The surface this nanobody covers on 3-oxoacyl-[acyl-carrier-protein] reductase combines a largely hydrophobic helical patch with loops that offer exposed backbone and charged side chains. Every structure and binding effect here is computed, not measured.

Target sequence: MDRLNGKIALITGASRGIGRAIAYELAKQGADVIINYRGSEDKAKDLAEEIEKMGKKAYLAKFDVANFQEVSEKIKEIEREIGNIQILVNNAGIVKDTLLLRMKEEDWDKVIKTNLYSVFYVTKAVIPMMIKEKWGRIINISSVVAFTGNPGQTNYAAAKAGIVGFSKALALEVASKNITVNVIAPGYIETDMTSALPEKVKEIFLNQIPLKRAGLPEEVAYLTAFLASEKANYITGCVFHINGGLYRG

Starting nanobody: QVQLQESGGGLVQPGGSLRLSCAASGSTPGFIYRGWYRQDPGKGRELVALILQGGIIYYAGSVKGRFTISRDNAKNTVYLEMSSLKPEDTAVYYCNAMWRDEEGKAKQFWGQGTQVTVSS

Backbone model:
């Protein structure tokens, strides 16, 4: 069922992991997808080829979400050359884990800029056209760590928690324009990193999860696609936890 | 780059005790886990004990109740307290750590190893 037919979606950090699965699923449901990436250009091109093999449209957009000017310029270019962005998924992020005692200011700054400021930069650039069209979907990818904390992740947790506050405030600002703003907070998701873990380490992590398994990137993507659809018109300002029961939020 | 340095190995009689230390140096990120492996002559490396970033601890069945892993975050050091040592514990013990880069890709690091010999 092509629930997103006729929509243009931008997914940040879409070359791999959760972002890749989201771009794929939104395209499968009929959206024209814009794949943002900074590195891993080959993976971004492979994703675009997979989507085009399905008979769906994919566009590549290389830009650094942590760079305010570059974001501003690239979004204007996208709107001019492709069309107005109607679905925005803010997923790009990095980690720079270290205990606070040893954390360098640059490690803090880089994570805050890439994971939190980027949401402001990209959303600010995109929102004017959503307001003009009186329709939009903004889905921001946070993390279970924003709610539980994790030693060594004060920067990451602060950024991901900041997304929640930003999203709730924005949801109130733009609701009258038929724009919804929601947060997805994934728990432990199967990725290339989790595949590299020793089996005993993986077992320890999984034992903490009531469903006794990692989530799939596709499972996050299914929820994202629903929140992007017309069937989610009454859902805004919400945080959706998807973590196998690890955190009951 | 992260460097791991083990110390504390040696020769000990059955029933004896040793304390291994593993200091991490360099620009050390937050580790997903730190721990110890060991390698018997003619065999592959066996996981002995781990301590995860969040503090959860794992012990191999063969050492549970006899070995204790701990960490001192201020010294960036992990310890393995080994007691009631058996000849079967004779091995080269390797300090191990894993961390993730900015994109979340896993990186493993190993020390050079320290010999523990349990012999009468």
């Amino acid at each position: 069922m092509d629930r997103l037919n006729g929509k243009i979606a931008l997914i940040t950090g879409a070359s791999r992991g959760i972002g890749r699965a989201i771009a794929y699923e939104l395209a499968k449901q009929g959206a024209d997808v814009i794949i943002n990436y900074r590195g891993s250009e080959d993976k971004a091109k492979d994703l675009a080829e997979e989507i085009e093999k399905m008979g769906k449209k994919a566009y590549l957009a290389k830009f650094d979400v942590a760079n305010f000017q570059e974001v501003s310029e690239k979004i204007k270019e996208i709107e001019r050359e492709i069309g107005n962005i109607q679905i925005l998924v803010n997923n790009a992020g990095i980690v720079k884990d270290t205990l606070l005692l040893r954390m360098k200011e640059e490690d803090w700054d880089k994570v805050i800029k890439t994971n939190l400021y980027s949401v402001f930069y990209v959303t600010k650039a995109v929102i004017p056209m959503m307001i003009k069209e009186k329709w939009g979907r903004i889905i921001n990818i946070s993390s279970v760590v924003a709610f539980t904390g994790n030693p060594g992740q004060t920067n990451y947790a602060a950024a991901k928690a900041g997304i929640v506050g930003f999203s709730k405030a924005l949801a109130l600002e733009v609701a009258s324009k038929n724009i919804t703003v929601n947060v997805i907070a994934p728990g432990y998701i199967e990725t290339d990193m989790t595949s590299a873990l020793p089996e005993k380490v993986k077992e320890i992590f999984l034992n903490q999860i009531p469903l006794k398994r990692a989530g799939l990137p596709e499972e996050v993507a299914y929820l994202t696609a629903f929140l992007a659809s017309e069937k989610a018109n009454y859902i805004t300002g919400c945080v959706f936890h998807i973590n196998g029961g690890l955190y009951r939020g | 780059q992260v460097q791991l340095q083990e110390s504390g190995g040696g020769l000990v009689q059955p029933g004896g005790s040793l304390r291994l230390s593993c200091a991490a140096s360099g620009s050390t990120p937050g580790f997903i886990y730190r721990g110890w492996y060991r390698q018997d002559p003619g065999k592959g490396r066996e996981l002995v004990a781990l301590i995860l970033q969040g503090g959860i601890i794992y012990y191999a069945g063969s050492v549970k109740g006899r070995f204790t892993i701990s960490r001192d975050n201020a010294k960036n050091t992990v310890y393995l307290e080994m007691s009631s040592l058996k000849p079967e514990d004779t091995a080269v013990y390797y300090c191990n750590a894993m961390w993730r880069d900015e994109e979340g890709k896993a990186k493993q690091f190993w020390g050079q190893g320290t010999q523990v010999t349990v012999s009468s």

Numbering is sequential along each chain, with no antibody scheme. At the start, the binder's I32 and Y33 in CDR1 and L52 and Y58 in CDR2 cover the target's helical patch between P198 and F205. In CDR3, R100 forms a salt bridge with target D97, and E102 pairs with target K96 and K110.

When Y58H and A106P are applied, binding should stay about the same. The histidine lies against target K200 and I204, as the tyrosine did, while the proline brings CDR3 closer to target M193 and A196. The added contact yields no net gain, and the start remains the running best.

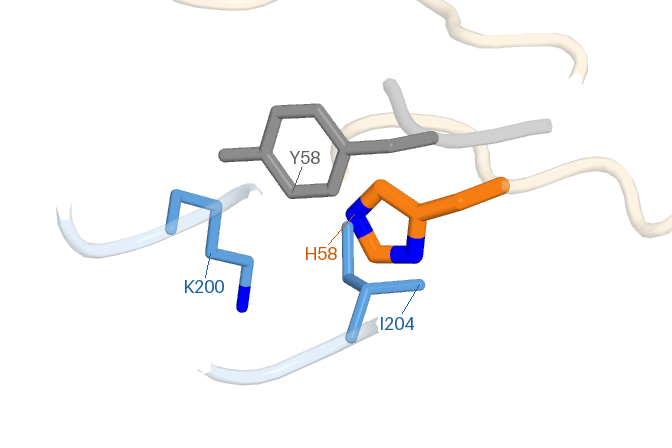
Y58H beside target K200 and I204, with the old side chain gray, the new one orange and target residues blue. These views use one predicted model apiece and draw its polar contacts as dashes; the description keeps to bonds found in a majority of the models.

The G30L, Q53A, I56T variant will presumably bind far more strongly than the running best. In CDR1, L30 keeps the glycine's backbone hydrogen bond to target D97 and adds contact with that residue, L99, P151 and G152. In CDR2, A53 gives up a hydrogen bond to the target's P151 backbone, and position 56 shifts from target Q208 to I204. Filling space beside the loops plausibly helps, though no mutation is isolated. All three are carried forward.

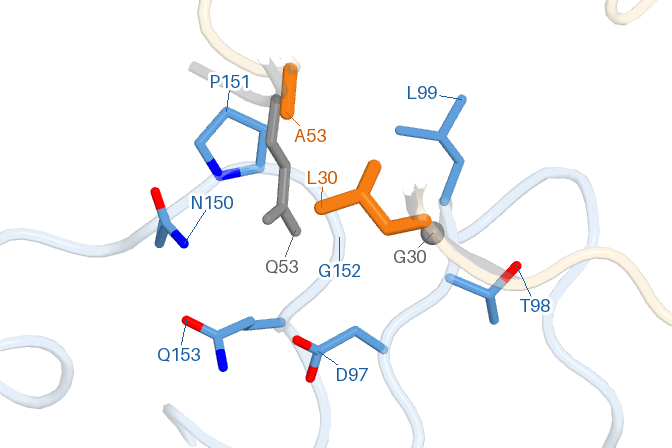
G30L and Q53A with target D97 to L99 and N150 to Q153.

Binding with L52G and D101G is predicted to worsen sharply. No reliable bound arrangement emerges, so I can only reason from the old contacts. The binder's L52 rested on target I204 and F205, whereas D101 in CDR3 only grazed target V95. Losing that hydrophobic side chain is the likelier cause, although two glycines could also loosen the loops.

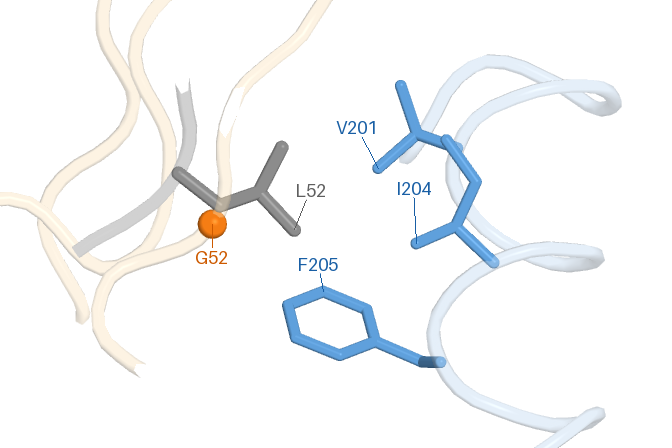
L52G with target V201, I204 and F205.

T28S with D101Y is probably a neutral change. In CDR1, serine keeps the backbone hydrogen bond to target T98 but drops the threonine's bond to target R102. The tyrosine, like the aspartate, hardly reaches target V95, which may be why its bulk is tolerated.

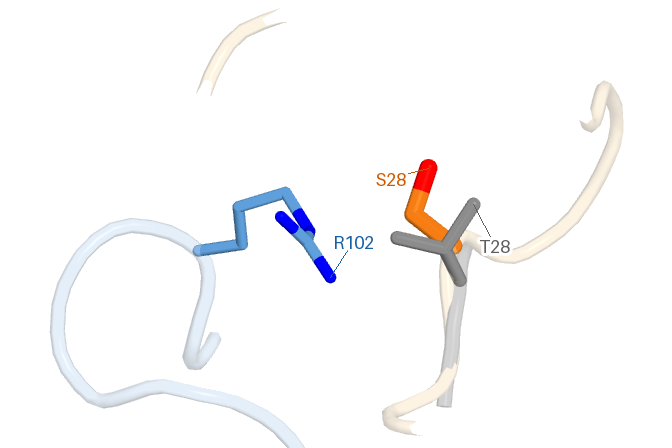
T28S with target R102.

Carrying L30I and L52I, the binder is expected to bind less well than the running best. I52 still meets target I204 and F205, but I30 loses the backbone hydrogen bond to target D97 and trades target P151 for T98. Isoleucine branches closer to the backbone than leucine, which may fit poorly at either site.

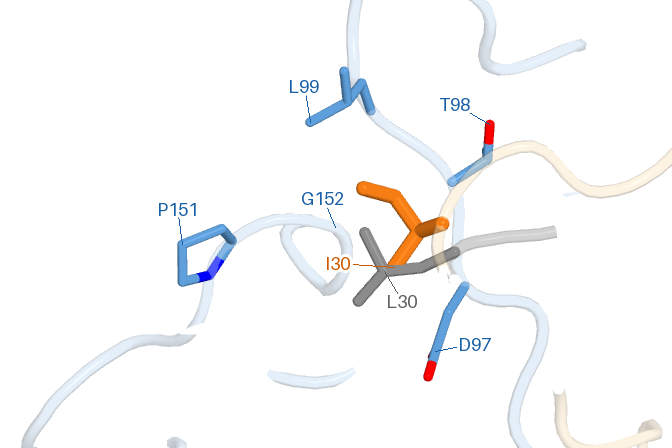
L30I with target D97, T98, L99, P151 and G152.

In the modelled complex, L50M with E102W reduces affinity. M50 in CDR2 gains firmer contact with target V201. W102 keeps the backbone bond to target V95 and lies along target K96 and K110, but cannot form the glutamate's salt bridges with them. Extra nonpolar contact seems a poor exchange for that charge pairing.

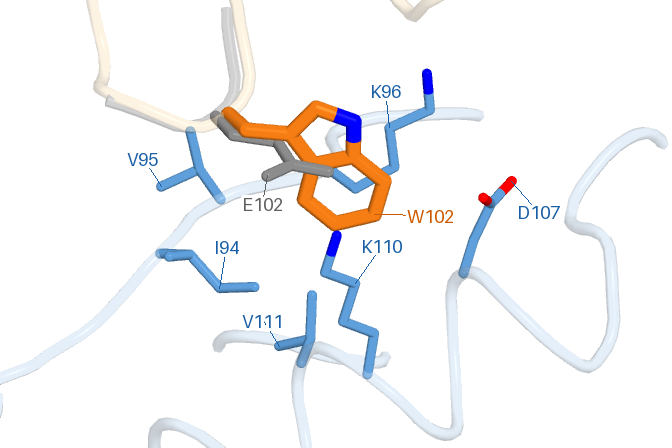
E102W with target I94, V95, K96 and K110.

With T28D, P29S and A106P applied, binding should be essentially unchanged. D28 replaces the threonine's hydrogen bonds with salt bridges to target R102 and K104, S29 hydrogen-bonds to target K96, and P106 extends to target D192 and A196. Meanwhile the binder's L30, I32 and R100 each lose contact, perhaps cancelling the gains.

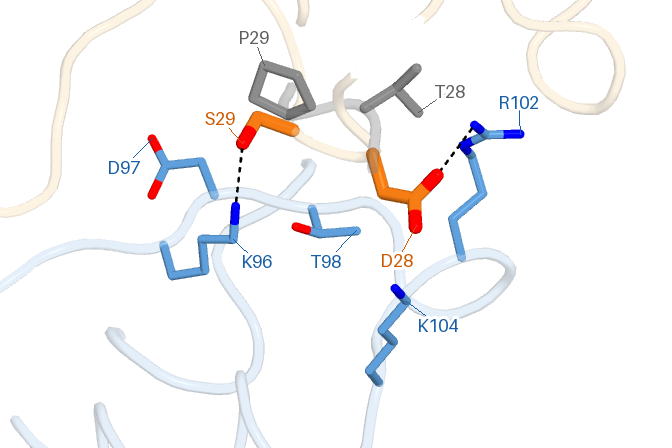
T28D and P29S with target K96, R102 and K104.

The P29S, Y58H, Q108K variant will presumably bind on par with the running best. S29 again bonds to target K96, H58 stays against target K200, and K108 in CDR3 reaches the target's A196 backbone. Such hydrogen bonds compete with water, which could explain the lack of benefit.

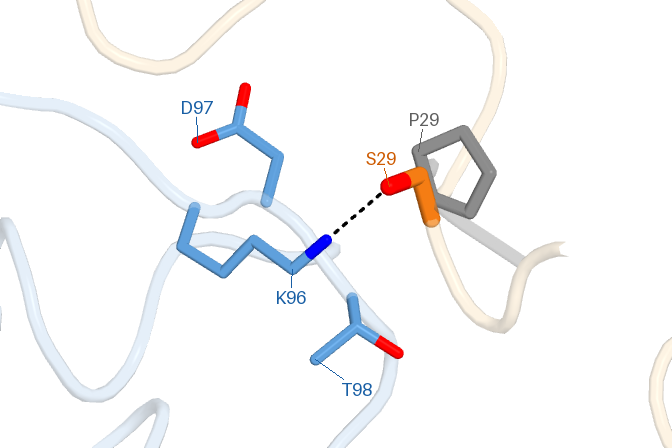
P29S with target K96, D97 and T98.

Predicted binding with I32F and Y58R worsens. The binder's I32 already sits against target M193, L197 and F205, and phenylalanine adds V201 to these. Position 58 moves from target K200 to I204. The ring may crowd the patch, or the arginine may be unwelcome near that lysine.

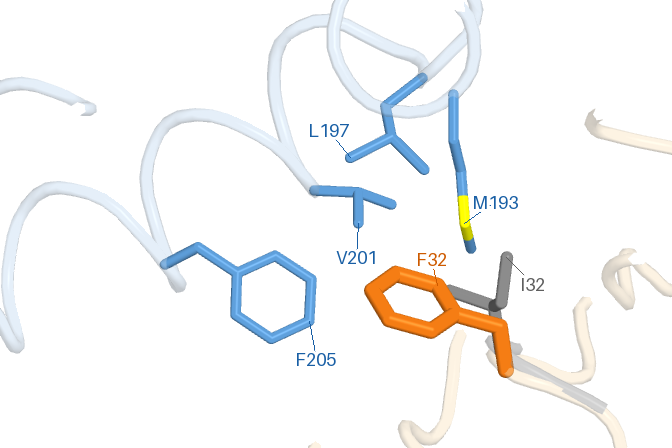
I32F with target M193, L197, V201 and F205.

Together, L30A, T56N and A106S are probably neutral. A30 keeps the backbone bond to target D97 while losing target L99 and P151. N56 adds a hydrogen bond to target Q208, and S106 makes one to the target's M193 backbone. Either these compensate, or the full leucine is not essential at 30.

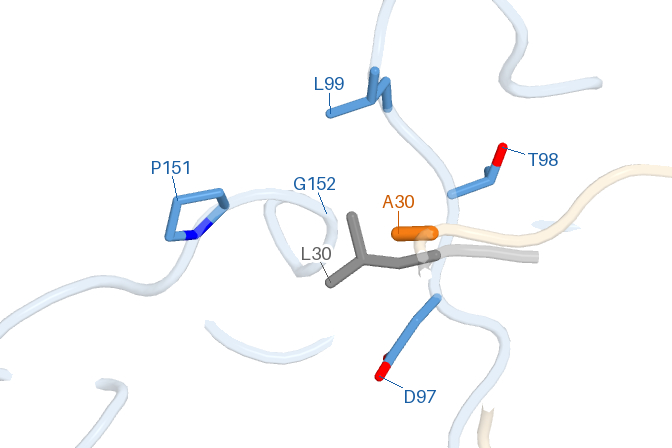
L30A with target D97, T98, L99, P151 and G152.

Carrying I32V and L52Y, the binder is predicted to be severely impaired. The shorter V32 keeps target F205 but loses M193 and L197. Y52 holds the leucine's contacts and bonds to the target's V201 backbone, yet the binder's Y33 and T56 lose target P198 and I204, respectively. I suspect a gap at 32, excess bulk at 52, or both.

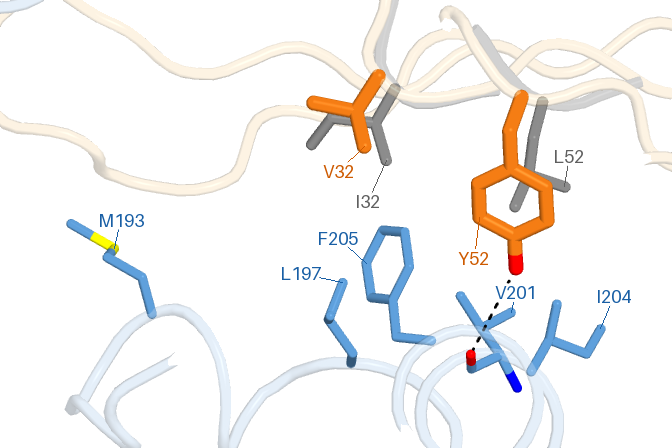
L52Y and I32V with target M193, L197, V201, I204 and F205.

For the complex, Y33W with G104I brings a large drop in computed affinity. W33 trades target V201 for L197, and I104 in CDR3 meets target V95. The binder's I32 and M98 both lose target L197, so the larger ring may be displacing its neighbours, though the lost glycine could matter too.

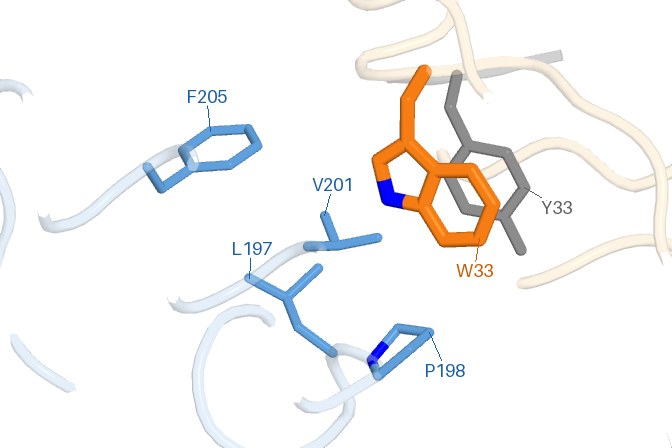
Y33W with target L197, P198, V201 and F205.

When T28R, Y33H and E103K are applied, binding should weaken greatly. There is no trustworthy complex to inspect. Previously the binder's T28 bonded to target R102 and its E103 lay against target R16, so both mutations could set positive charges against arginines. Histidine would also offer less nonpolar surface to target P198 and V201.

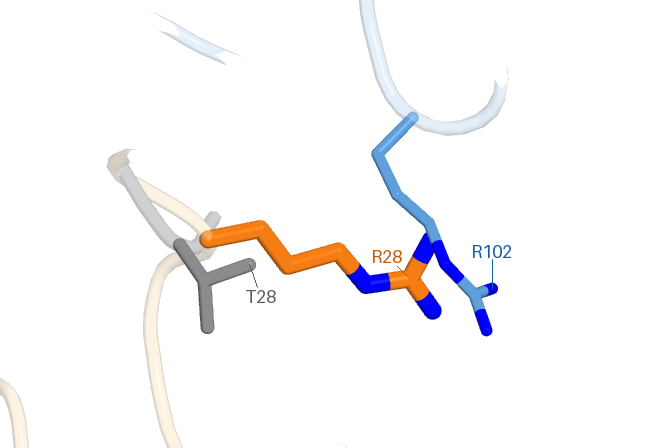
T28R with target R102.

The P29Y, D101Y variant will presumably bind about as well as the running best. Y29 only brushes target D97, and Y101 scarcely meets target V95. Both rings seem to remain at the margin of the interface, with little to gain or disturb.

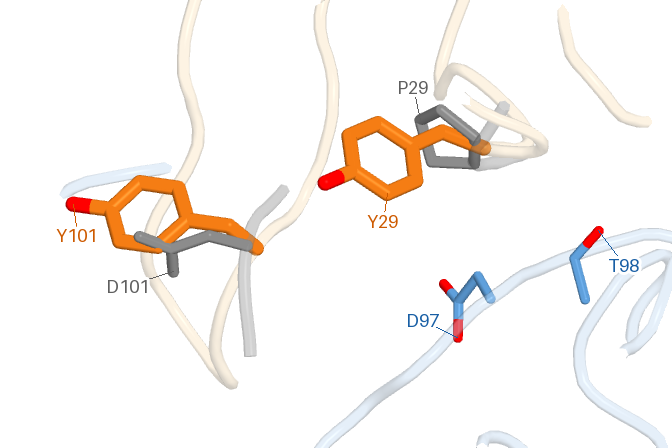
P29Y and D101Y with target D97 and T98.

Binding with L50Y, Y58W and D101S is expected to worsen greatly. Y50 spreads over target K200, V201 and I204 and bonds to that lysine's backbone. W58 keeps target K200, and the binder's S101 stays peripheral. Elsewhere, I32 loses target L197 and framework N73 loses its bond to target R102, but the contacts do not readily explain so large a fall.

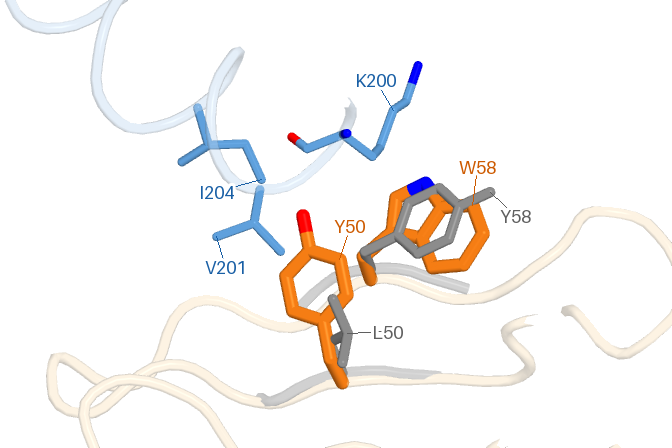
L50Y and Y58W with target K200, V201 and I204.

Y58I with G104D probably makes a better binder. Where the tyrosine met only target K200, isoleucine also engages V201 and I204, a natural match for a compact aliphatic side chain. D104 merely skims target T191 and M193, so I lean toward position 58 as the cause, without being able to separate the two. Both mutations join the running best.

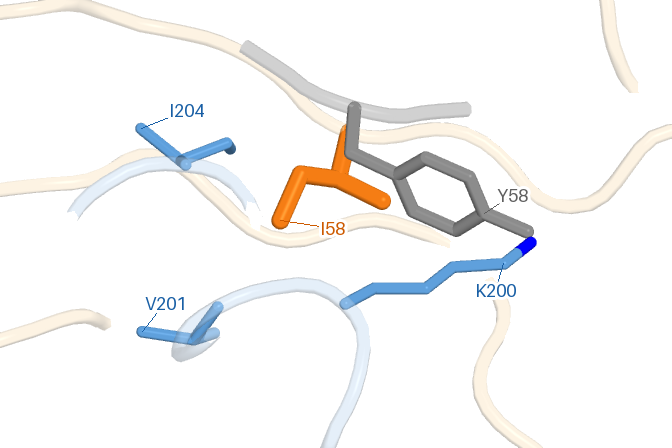
Y58I with target K200, V201 and I204.

Carrying P29A, K105Y and A106G, the binder is predicted to bind more weakly than this new running best. In CDR3, Y105 removes a positive charge near target R16 and hydrogen-bonds to target R16 and K43, which looks favourable. However, G106 largely lets go of target M193, and the binder's L30 and I32 lose target G152 and L197, respectively. With the binder's A29 still marginal, those losses or a more flexible CDR3 may be responsible.

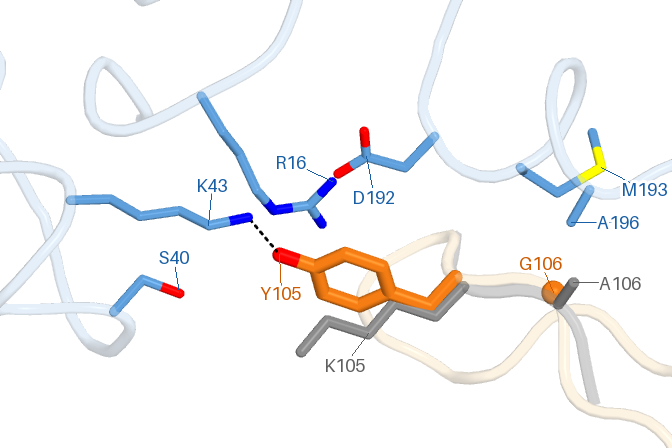
K105Y and A106G with target R16, K43, D192 and M193.

The best design overall carries G30L, Q53A, I56T, Y58I and G104D. It is predicted to bind far better than the start, with moderate confidence in the modelled interface.

Final sequence: QVQLQESGGGLVQPGGSLRLSCAASGSTPLFIYRGWYRQDPGKGRELVALILAGGTIIYAGSVKGRFTISRDNAKNTVYLEMSSLKPEDTAVYYCNAMWRDEEDKAKQFWGQGTQVTVSS

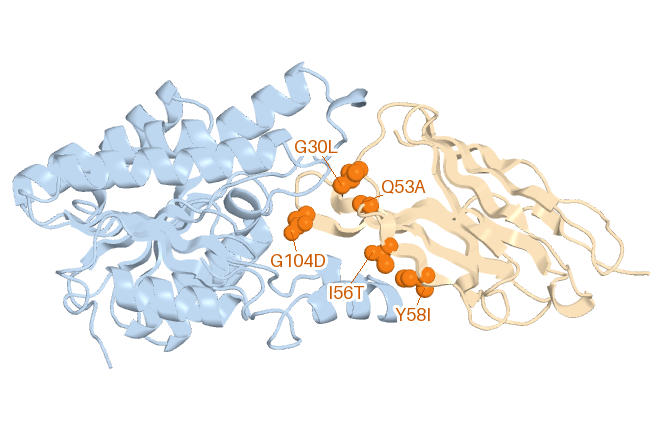
The whole final complex, with the target pale blue, the binder pale orange and side chains that differ from the start as orange spheres.

On the target's helical patch, from M193 to F205, the predictions favour medium-sized aliphatic side chains: the binder's I32, L52 and I58, with Y33 alongside. At the target's loops, they favour a residue at binder position 30 that adds nonpolar contact while keeping the backbone bond to target D97, as leucine and alanine do. The best design also retains CDR3's charge pairs, R100 with target D97 and E102 with target K96 and K110.

Since mutations always came in groups, what to avoid is an inference. The predictions disfavour resizing binder residues 32 and 33, replacing its L52 or E102, putting large aromatics at both 50 and 58, and adding positive charge near target R16 and R102. Binder positions 28, 29, 101 and 106 accept some variation, but extra polar contacts around that rim bring no clear predicted gain.